Designing a minibinder for a Kocuria UspA domain

An exposed beta strand poses an awkward chemical problem. Its backbone needs hydrogen bond partners, its greasy side chains need cover from water, and nearby charges have to be accommodated. The site on this UspA domain-containing protein from Kocuria has all three features. Every structure and binding outcome here is a computational estimate, and none has been measured.

The target sequence: MSDIPIETPTGDRIIVGVDGSDHSKEALREAARLAQALDAPLEAIACWQDPALYATSYGYIPELDPEAFQSDARRMLQETLQEVFGETRPARLTTRLLRGRAAELLVEESRSARMLVVGARGVGGVLGMILGSVSSALVSHAHCPVLVVRR

The starting binder, 71 residues long: STAMKFVLERGGKRIYLFFEDERLYVYEIPIEEIEEEEGGVLTEEEIRRRSPYSINISEEEFIEKIREALQ

In silico complex, binder last:
Amino acid sequence: MSDIPIETPTGDRIIVGVDGSDHSKEALREAARLAQALDAPLEAIACWQDPALYATSYGYIPELDPEAFQSDARRMLQETLQEVFGETRPARLTTRLLRGRAAELLVEESRSARMLVVGARGVGGVLGMILGSVSSALVSHAHCPVLVVRR
Amino acid sequence: STAMKFVLERGGKRIYLFFEDERLYVYEIPIEEIEEEEGGVLTEEEIRRRSPYSINISEEEFIEKIREALQ
């Protein structure tokens, strides 16, 4: 179970968006490198959407379990952290899961971040979000510097 | 190899740093000019039509420029 740090300073943190794609893994590596060089906290954020909005669009599919979508996002985040850092995580790494649209949520988070790092593109597919749209929105609307990383 | 784009605002301009293949392209565009076009959104193609400043640098040097910009 990931822990949310209580003492992470707002305004000093470097935020990285994580969706499990190769681009986001590279973004996570670069964010960690910068956080270390700047002696800054690193916060890895994964976003997930409430399946209730999806079910409403389809009408008669009420058996979608929102806890399953959240659990998938949590698992994806932890697996990504394990793949990128192994057993040696950055000392000031924190994690968060946020419910909602990634672009909107990350723009809001940028108001209190020193920097935001994202991959150029994300996971494709019917339920996936193409990070190209997210990275484009952040370049235009974020309230902090944005680094976009492409493999 | 990894390509990176870094965007920040400074001195009334939006500054785009496009890094790939040990070359950095720097575009500085006045924010008011961006706001006049498409509600503050420029595509990469629109940005690249401008005249950049460019230099050859290593990835490590590019990361150092990002670090300096954040100081």

The binder's first strand pairs with the target strand running from V146 to R150, while its third helix lies against the target helix carrying R33 through L38. Each design alters the parent sequence, meaning the best binder so far. Substitutions are always in the binder.

The first design is F6I/E60W. F6, on the first strand, packs against target M115, P145, V146 and L147, while E60, on the third helix, has no steady partner. Should we worry about binding? Prediction: yes, it gets much worse, and no reliable complex emerges. Isoleucine may be a poor stand-in for the broad ring, though E60W could also contribute.

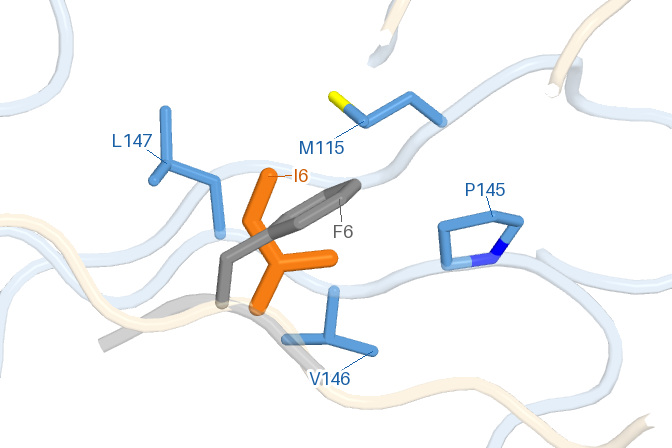
F6I beside target M115, P145, V146 and L147, with the old side chain gray, the new one orange and target residues blue. These views use one predicted model apiece and draw its polar contacts as dashes; the text counts only contacts that most of the models share.

A3 hydrogen bonds through its backbone to target R150 and packs against it, and helix residue I63 rests on target L34. Does A3W/F6W/I63N reduce affinity? Prediction: yes, sharply, with no convincing bound structure. Two tryptophans may crowd the strand, and asparagine is a polar partner for leucine.

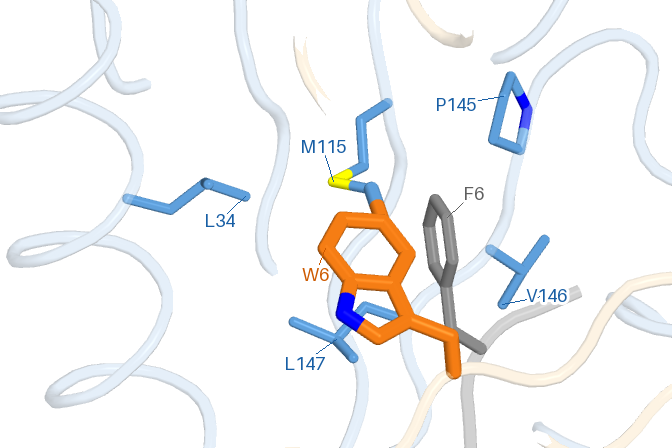
F6W with target L34, M115, P145, V146 and L147.

A3R/Q71N changes that same alanine and the terminal glutamine, which grazes target L38 and R114. Does it help, hurt or do neither? Prediction: it hurts badly, and the binder finds no dependable placement. Setting an arginine beside target R150 plausibly causes repulsion.

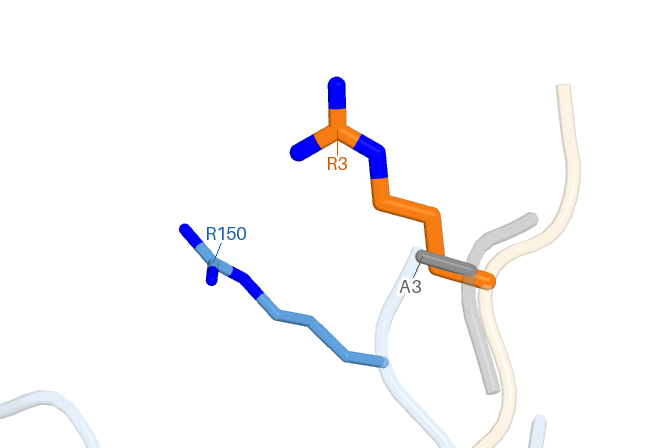
A3R next to target R150.

F6L/E60W puts leucine into the ring's hydrophobic patch and again replaces the unengaged glutamate. How does it compare with the parent sequence? Prediction: it falls far short. L6 reaches only target L147, and W60 finds no partner. Binder T2 gains a hydrogen bond to target E26 and I66 meets target M115, but A3 and L70 stop packing on target R150 and L38, respectively. Leucine seems to cover too little of the patch.

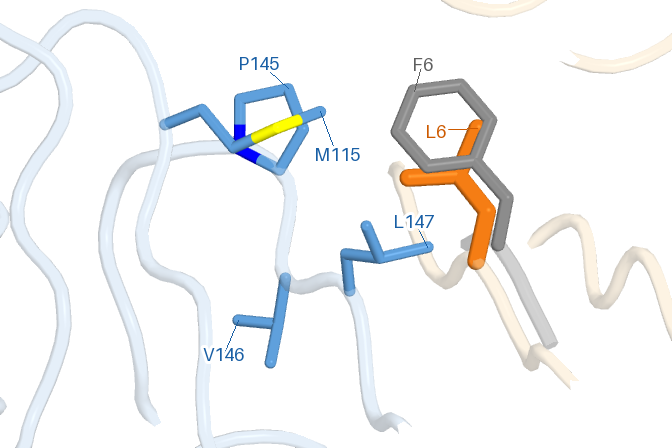
F6L with target M115, P145, V146 and L147.

F6W/E60R enlarges the ring over target P145 and L147 and reverses the charge at position 60. Is binding at risk? Prediction: yes, it worsens greatly, leaving no trustworthy complex. The patch may need a particular shape, although the new charge clouds that reading.

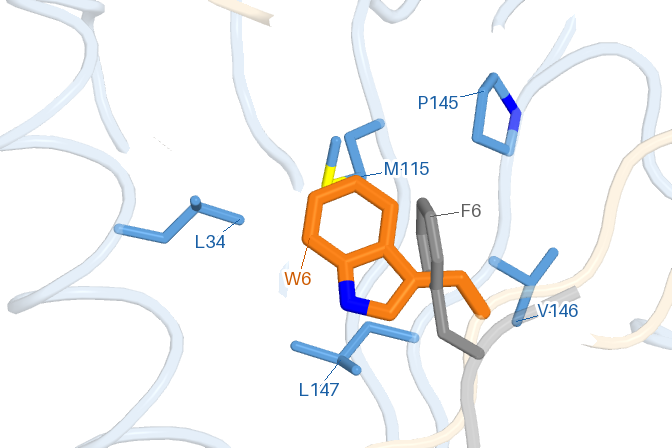
F6W among target L34, M115, P145, V146 and L147.

L8 packs on target P145, and Y16, on the second strand, brushes target V139. Does L8P/Y16F lower affinity? Prediction: yes, steeply, and the docking becomes uncertain. Proline lacks a backbone NH and fits strands poorly, making it the likelier cause.

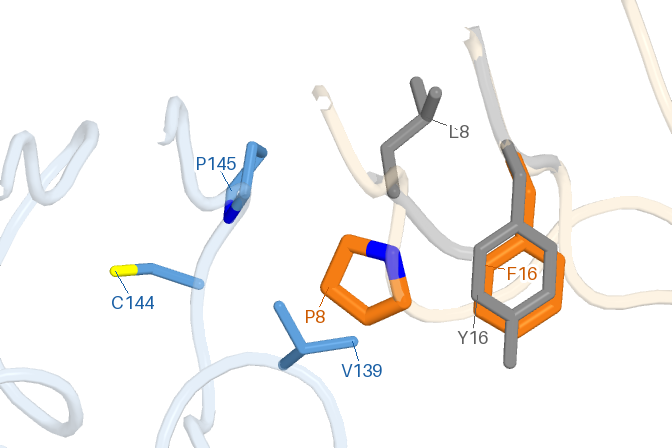
L8P/Y16F laid onto the earlier design's pose, near target V139, C144 and P145.

T2, in the loop before the first strand, only skims target R150, and E60 has no steady contact. Is T2I/E60M helpful, harmful or neutral? Prediction: helpful, and it becomes the parent sequence. I2 packs on target E26, E30 and V149, M60 grazes target R33, and I63 now packs on R33 too. Isoleucine probably extends the buried surface, since even glutamates offer hydrocarbon stems, but neither substitution is tested alone.

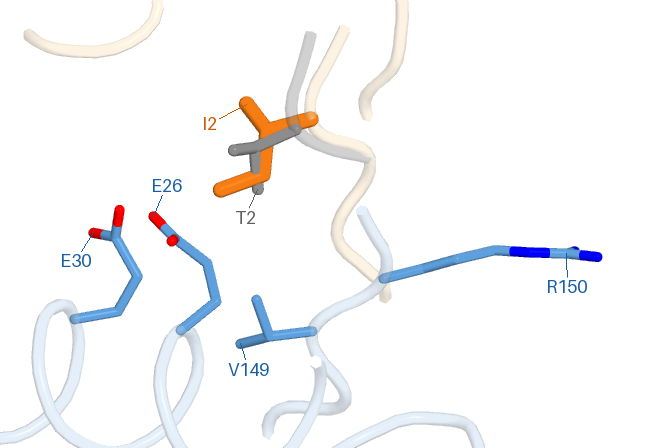
T2I with target E26, E30, V149 and R150.

K5 pairs its backbone with target V148. Helix residue E59 forms a salt bridge with target R33, though it also sits near the like-charged target E30. Where does K5Q/E59A stand against the new parent sequence? Prediction: below it. Q5 keeps the pairing and hydrogen bonds to target R150, but A59 touches nothing steadily. I2 loses target E30 and V149, and I63 loses R33. The salt bridge may be worth more than the new bond.

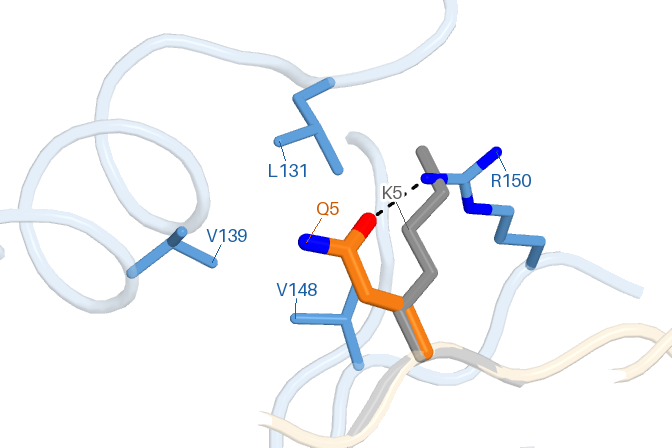
K5Q with target L131, V139, V148 and R150.

K5P/I63Y/R67G changes that paired lysine and two helix residues: I63, on target R33 and L34, and R67, on target A37 and L38. Any cause for concern? Prediction: yes, binding deteriorates severely, with no credible pose. Proline cannot donate a backbone hydrogen bond, and glycine removes packing and tends to loosen helices.

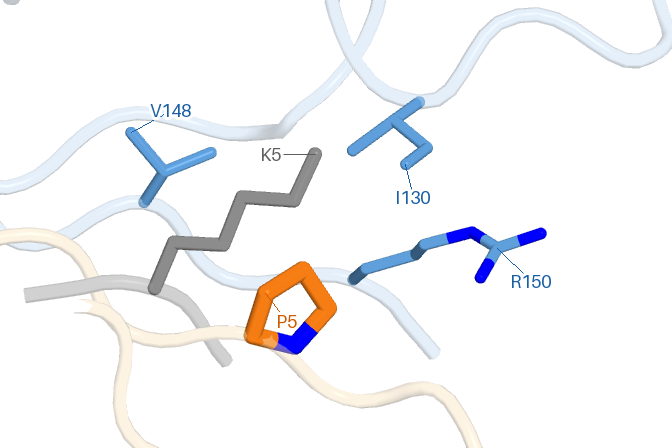
K5P near target I130, V148 and R150.

L70, at the helix end, packs on target L38, M115 and P145 and makes a backbone hydrogen bond to target R114. Does changing it with the ring and arginine, in F6I/R67V/L70M, cost affinity? Prediction: yes, a great deal. M70 keeps those contacts and adds packing on R114, but I6 loses target M115 and P145, and V67 loses target A37. The smaller side chains probably leave gaps.

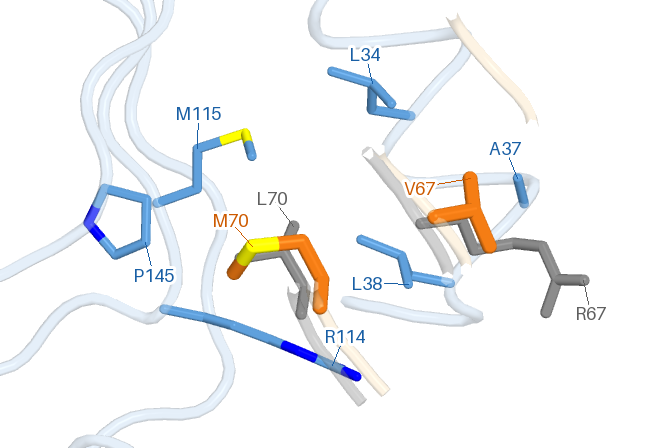
L70M and R67V with target L34, A37, L38, R114, M115 and P145.

Strand residue M4 lies on target E30, L147 and V149, and E59 bridges to target R33. How should we rate M4I/E59K? Prediction: very harmful, with no settled complex. Lysine would face a like charge in R33, and branched isoleucine may not fit where flexible methionine does.

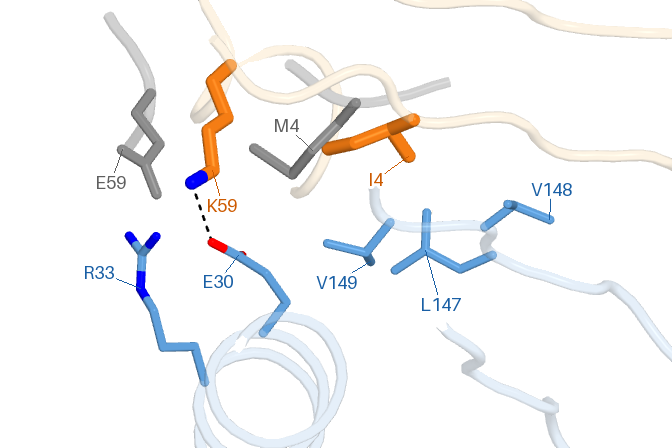
M4I/E59K with target E30, R33, L147, V148 and V149.

S1 lightly touches target R150 and R151, A3 pairs with R150, and F6 covers its patch. How does S1Q/A3S/F6L measure up? Prediction: it trails the parent sequence. Q1 and S3 behave like their predecessors, while L6 again reaches only target L147. I66 gains target M115, and L70 loses its bond to target R114. The missing ring is the likeliest explanation.

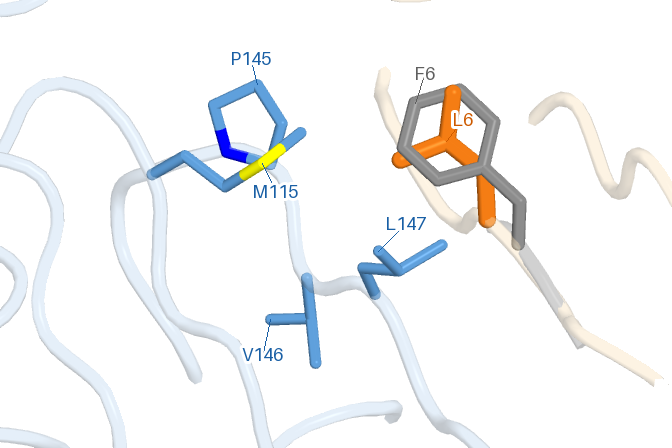
F6L against target M115, P145, V146 and L147.

L8M/V41N/E59P alters the leucine on target P145, a loop valine grazing target S140 and H141, and the glutamate paired with target R33. Could binding suffer? Prediction: yes, heavily, and no reliable arrangement appears. Proline removes the salt bridge and may distort the helix, though blame cannot be separated.

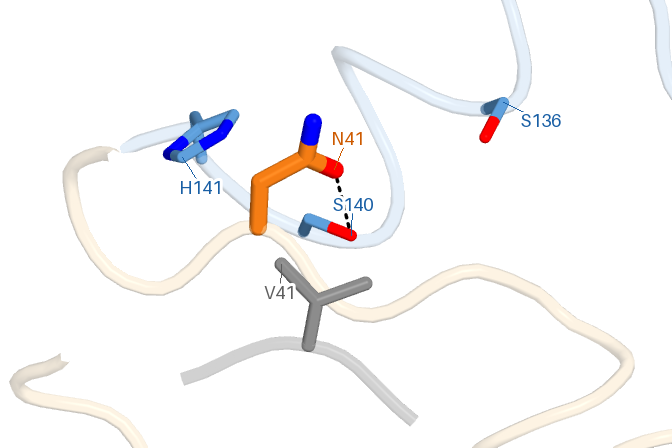
V41N near target S136, S140 and H141.

I66 packs on target L34 and L147, on the same helix face as E59 and R67. Does E59F/I66V/R67K weaken binding? Prediction: yes, greatly, without a convincing pose. Losing the charge pair while shortening a hydrophobic contact may undermine the helix's grip.

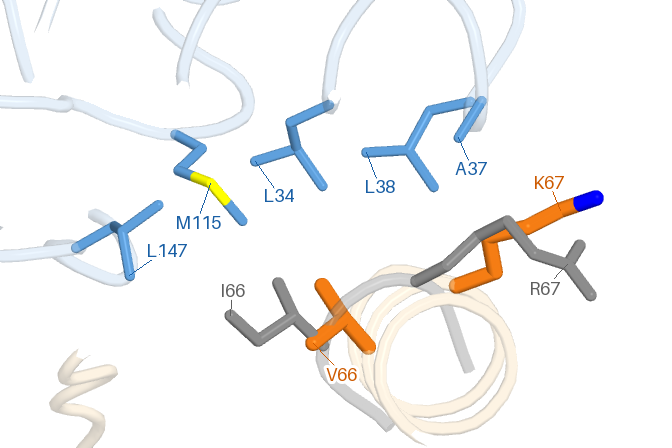
R67K and I66V with target L34, A37, L38, M115 and L147.

V7 packs on target V139 and pairs its backbone with target V146, while I63 covers target R33 and L34. Is V7L/I63Q a gain, a loss or neither? Prediction: a large loss, with the binder's placement unresolved. Leucine favors strands less than valine does, and glutamine probably suits L34 poorly.

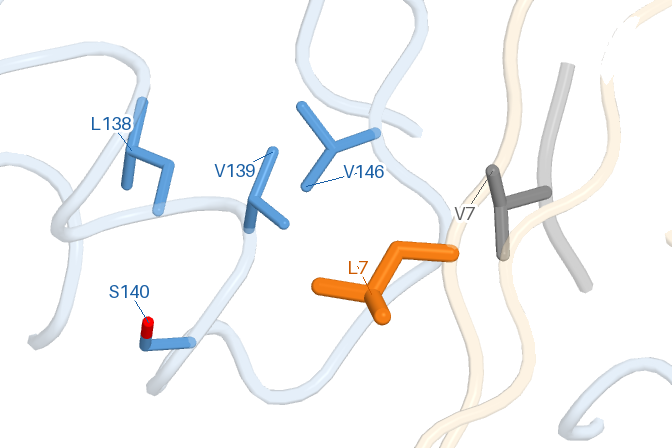
V7L with target L138, V139, S140 and V146.

A3G/F6W trims the residue paired with target R150 and enlarges the ring on target P145. How does it compare? Prediction: it lands far below the parent sequence, with no dependable complex. Glycine may loosen the strand, and tryptophan may again be a poor fit.

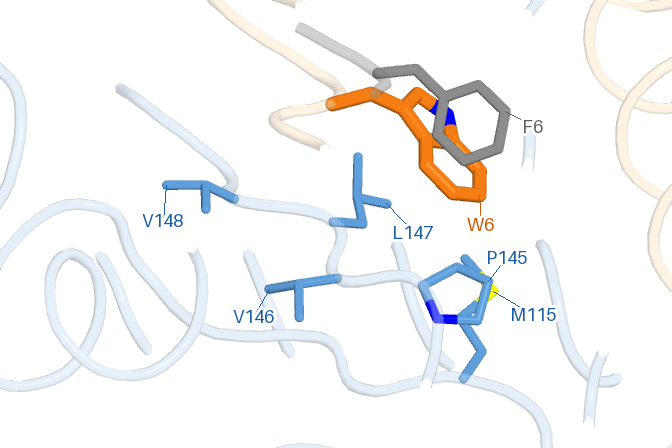
F6W with target M115, P145, V146, L147 and V148.

K5M/Y16F revisits the lysine paired with target V148 and the tyrosine brushing target V139. Should we worry here? Prediction: no, binding improves, and this becomes the parent sequence. M5 keeps the pairing and packs on target M129, L131 and V148, while F16 still only brushes V139. Binder R14 bonds to the backbone of target S140, and binder E44 gains target G128 and a salt bridge to R150. I2 loses target E30 and V149, and R67 loses A37. Methionine plausibly suits these greasy neighbors and removes a positive charge near R150, though Y16F may share the credit.

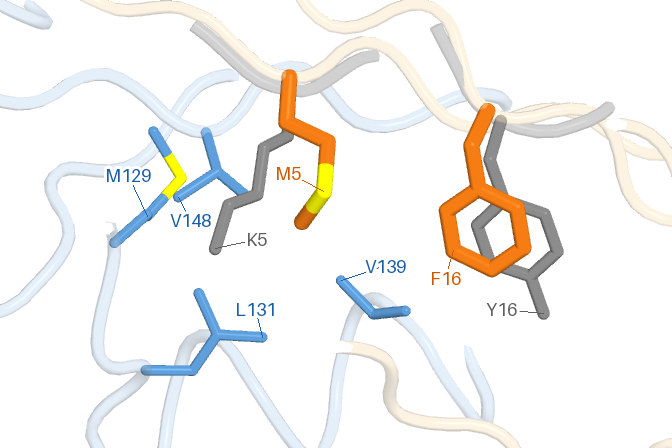
K5M/Y16F with target M129, L131, V139 and V148.

E44, on the second helix, now packs on target G128 and M129, bonds to the M129 backbone and bridges to R150. F6 sits on its patch, and I63 on target L34. Does F6W/E44N/I63L reduce affinity? Prediction: yes, substantially. W6 touches only target P145 and L147, N44 trades its contacts for target I130, and L63 keeps L34. R67 and L70 regain target A37 and R114, respectively, but I66 loses M115 and L70 loses P145. The lost salt bridge and disturbed packing probably both matter.

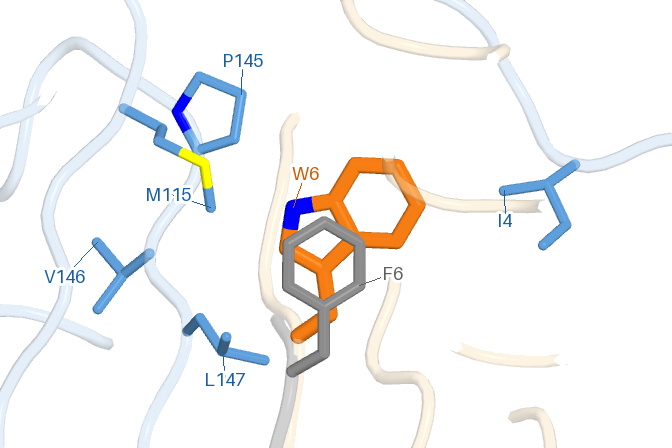
F6W with target I4, M115, P145, V146 and L147.

L17A/T43S/S51A changes a second-strand residue and two loop residues, none in steady contact with the target. Does it help, hurt or do neither? Prediction: it helps, and all three substitutions are kept. The new residues also stay clear of the target. I2 gains target R151, while F6 loses target V146 and E44 loses G128. These contacts do not explain the improvement.

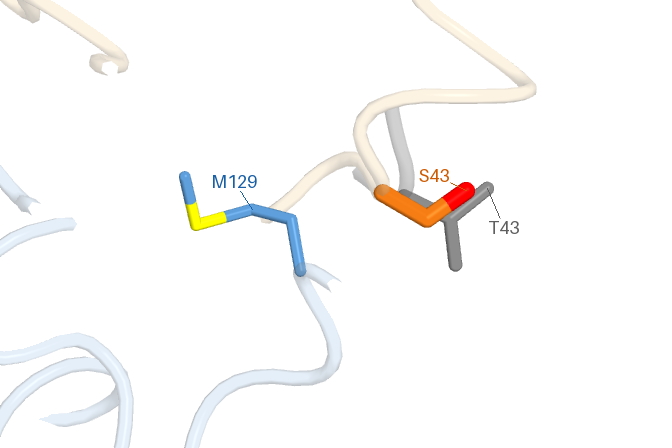
T43S near target M129.

The best design overall carries T2I/K5M/Y16F/L17A/T43S/S51A/E60M. It is predicted to bind far better than the starting binder, with a confidently modelled interface.

Its sequence: SIAMMFVLERGGKRIFAFFEDERLYVYEIPIEEIEEEEGGVLSEEEIRRRAPYSINISEMEFIEKIREALQ

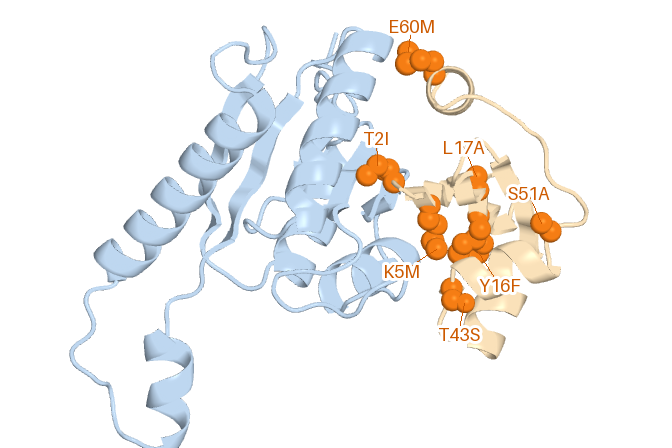
The final complex, with the target pale blue, the binder pale orange and side chains that differ from the start as orange spheres.

The predictions favor an unbroken binder strand, with A3, M5 and V7 pairing with target R150, V148 and V146. Along it they favor a small side chain at 3 and hydrophobic ones at 2, 4, 5, 7 and 8, although the side-chain packing of M5 does not persist in the final model. Position 6 appears to want phenylalanine over target M115, P145 and L147: every design with isoleucine, leucine or tryptophan there fares worse, though each carries other substitutions too.

On the third helix, the models favor aliphatic I63, I66 and L70 over target L34, L38 and M115, with the long side chain of R67 on L38. They also favor acidic partners for the target's arginines: binder E59 for R33, and E20 and E44 for R150. They argue against proline or glycine in the contacting strand and helix, polar residues at 63, and new positive charges facing those arginines.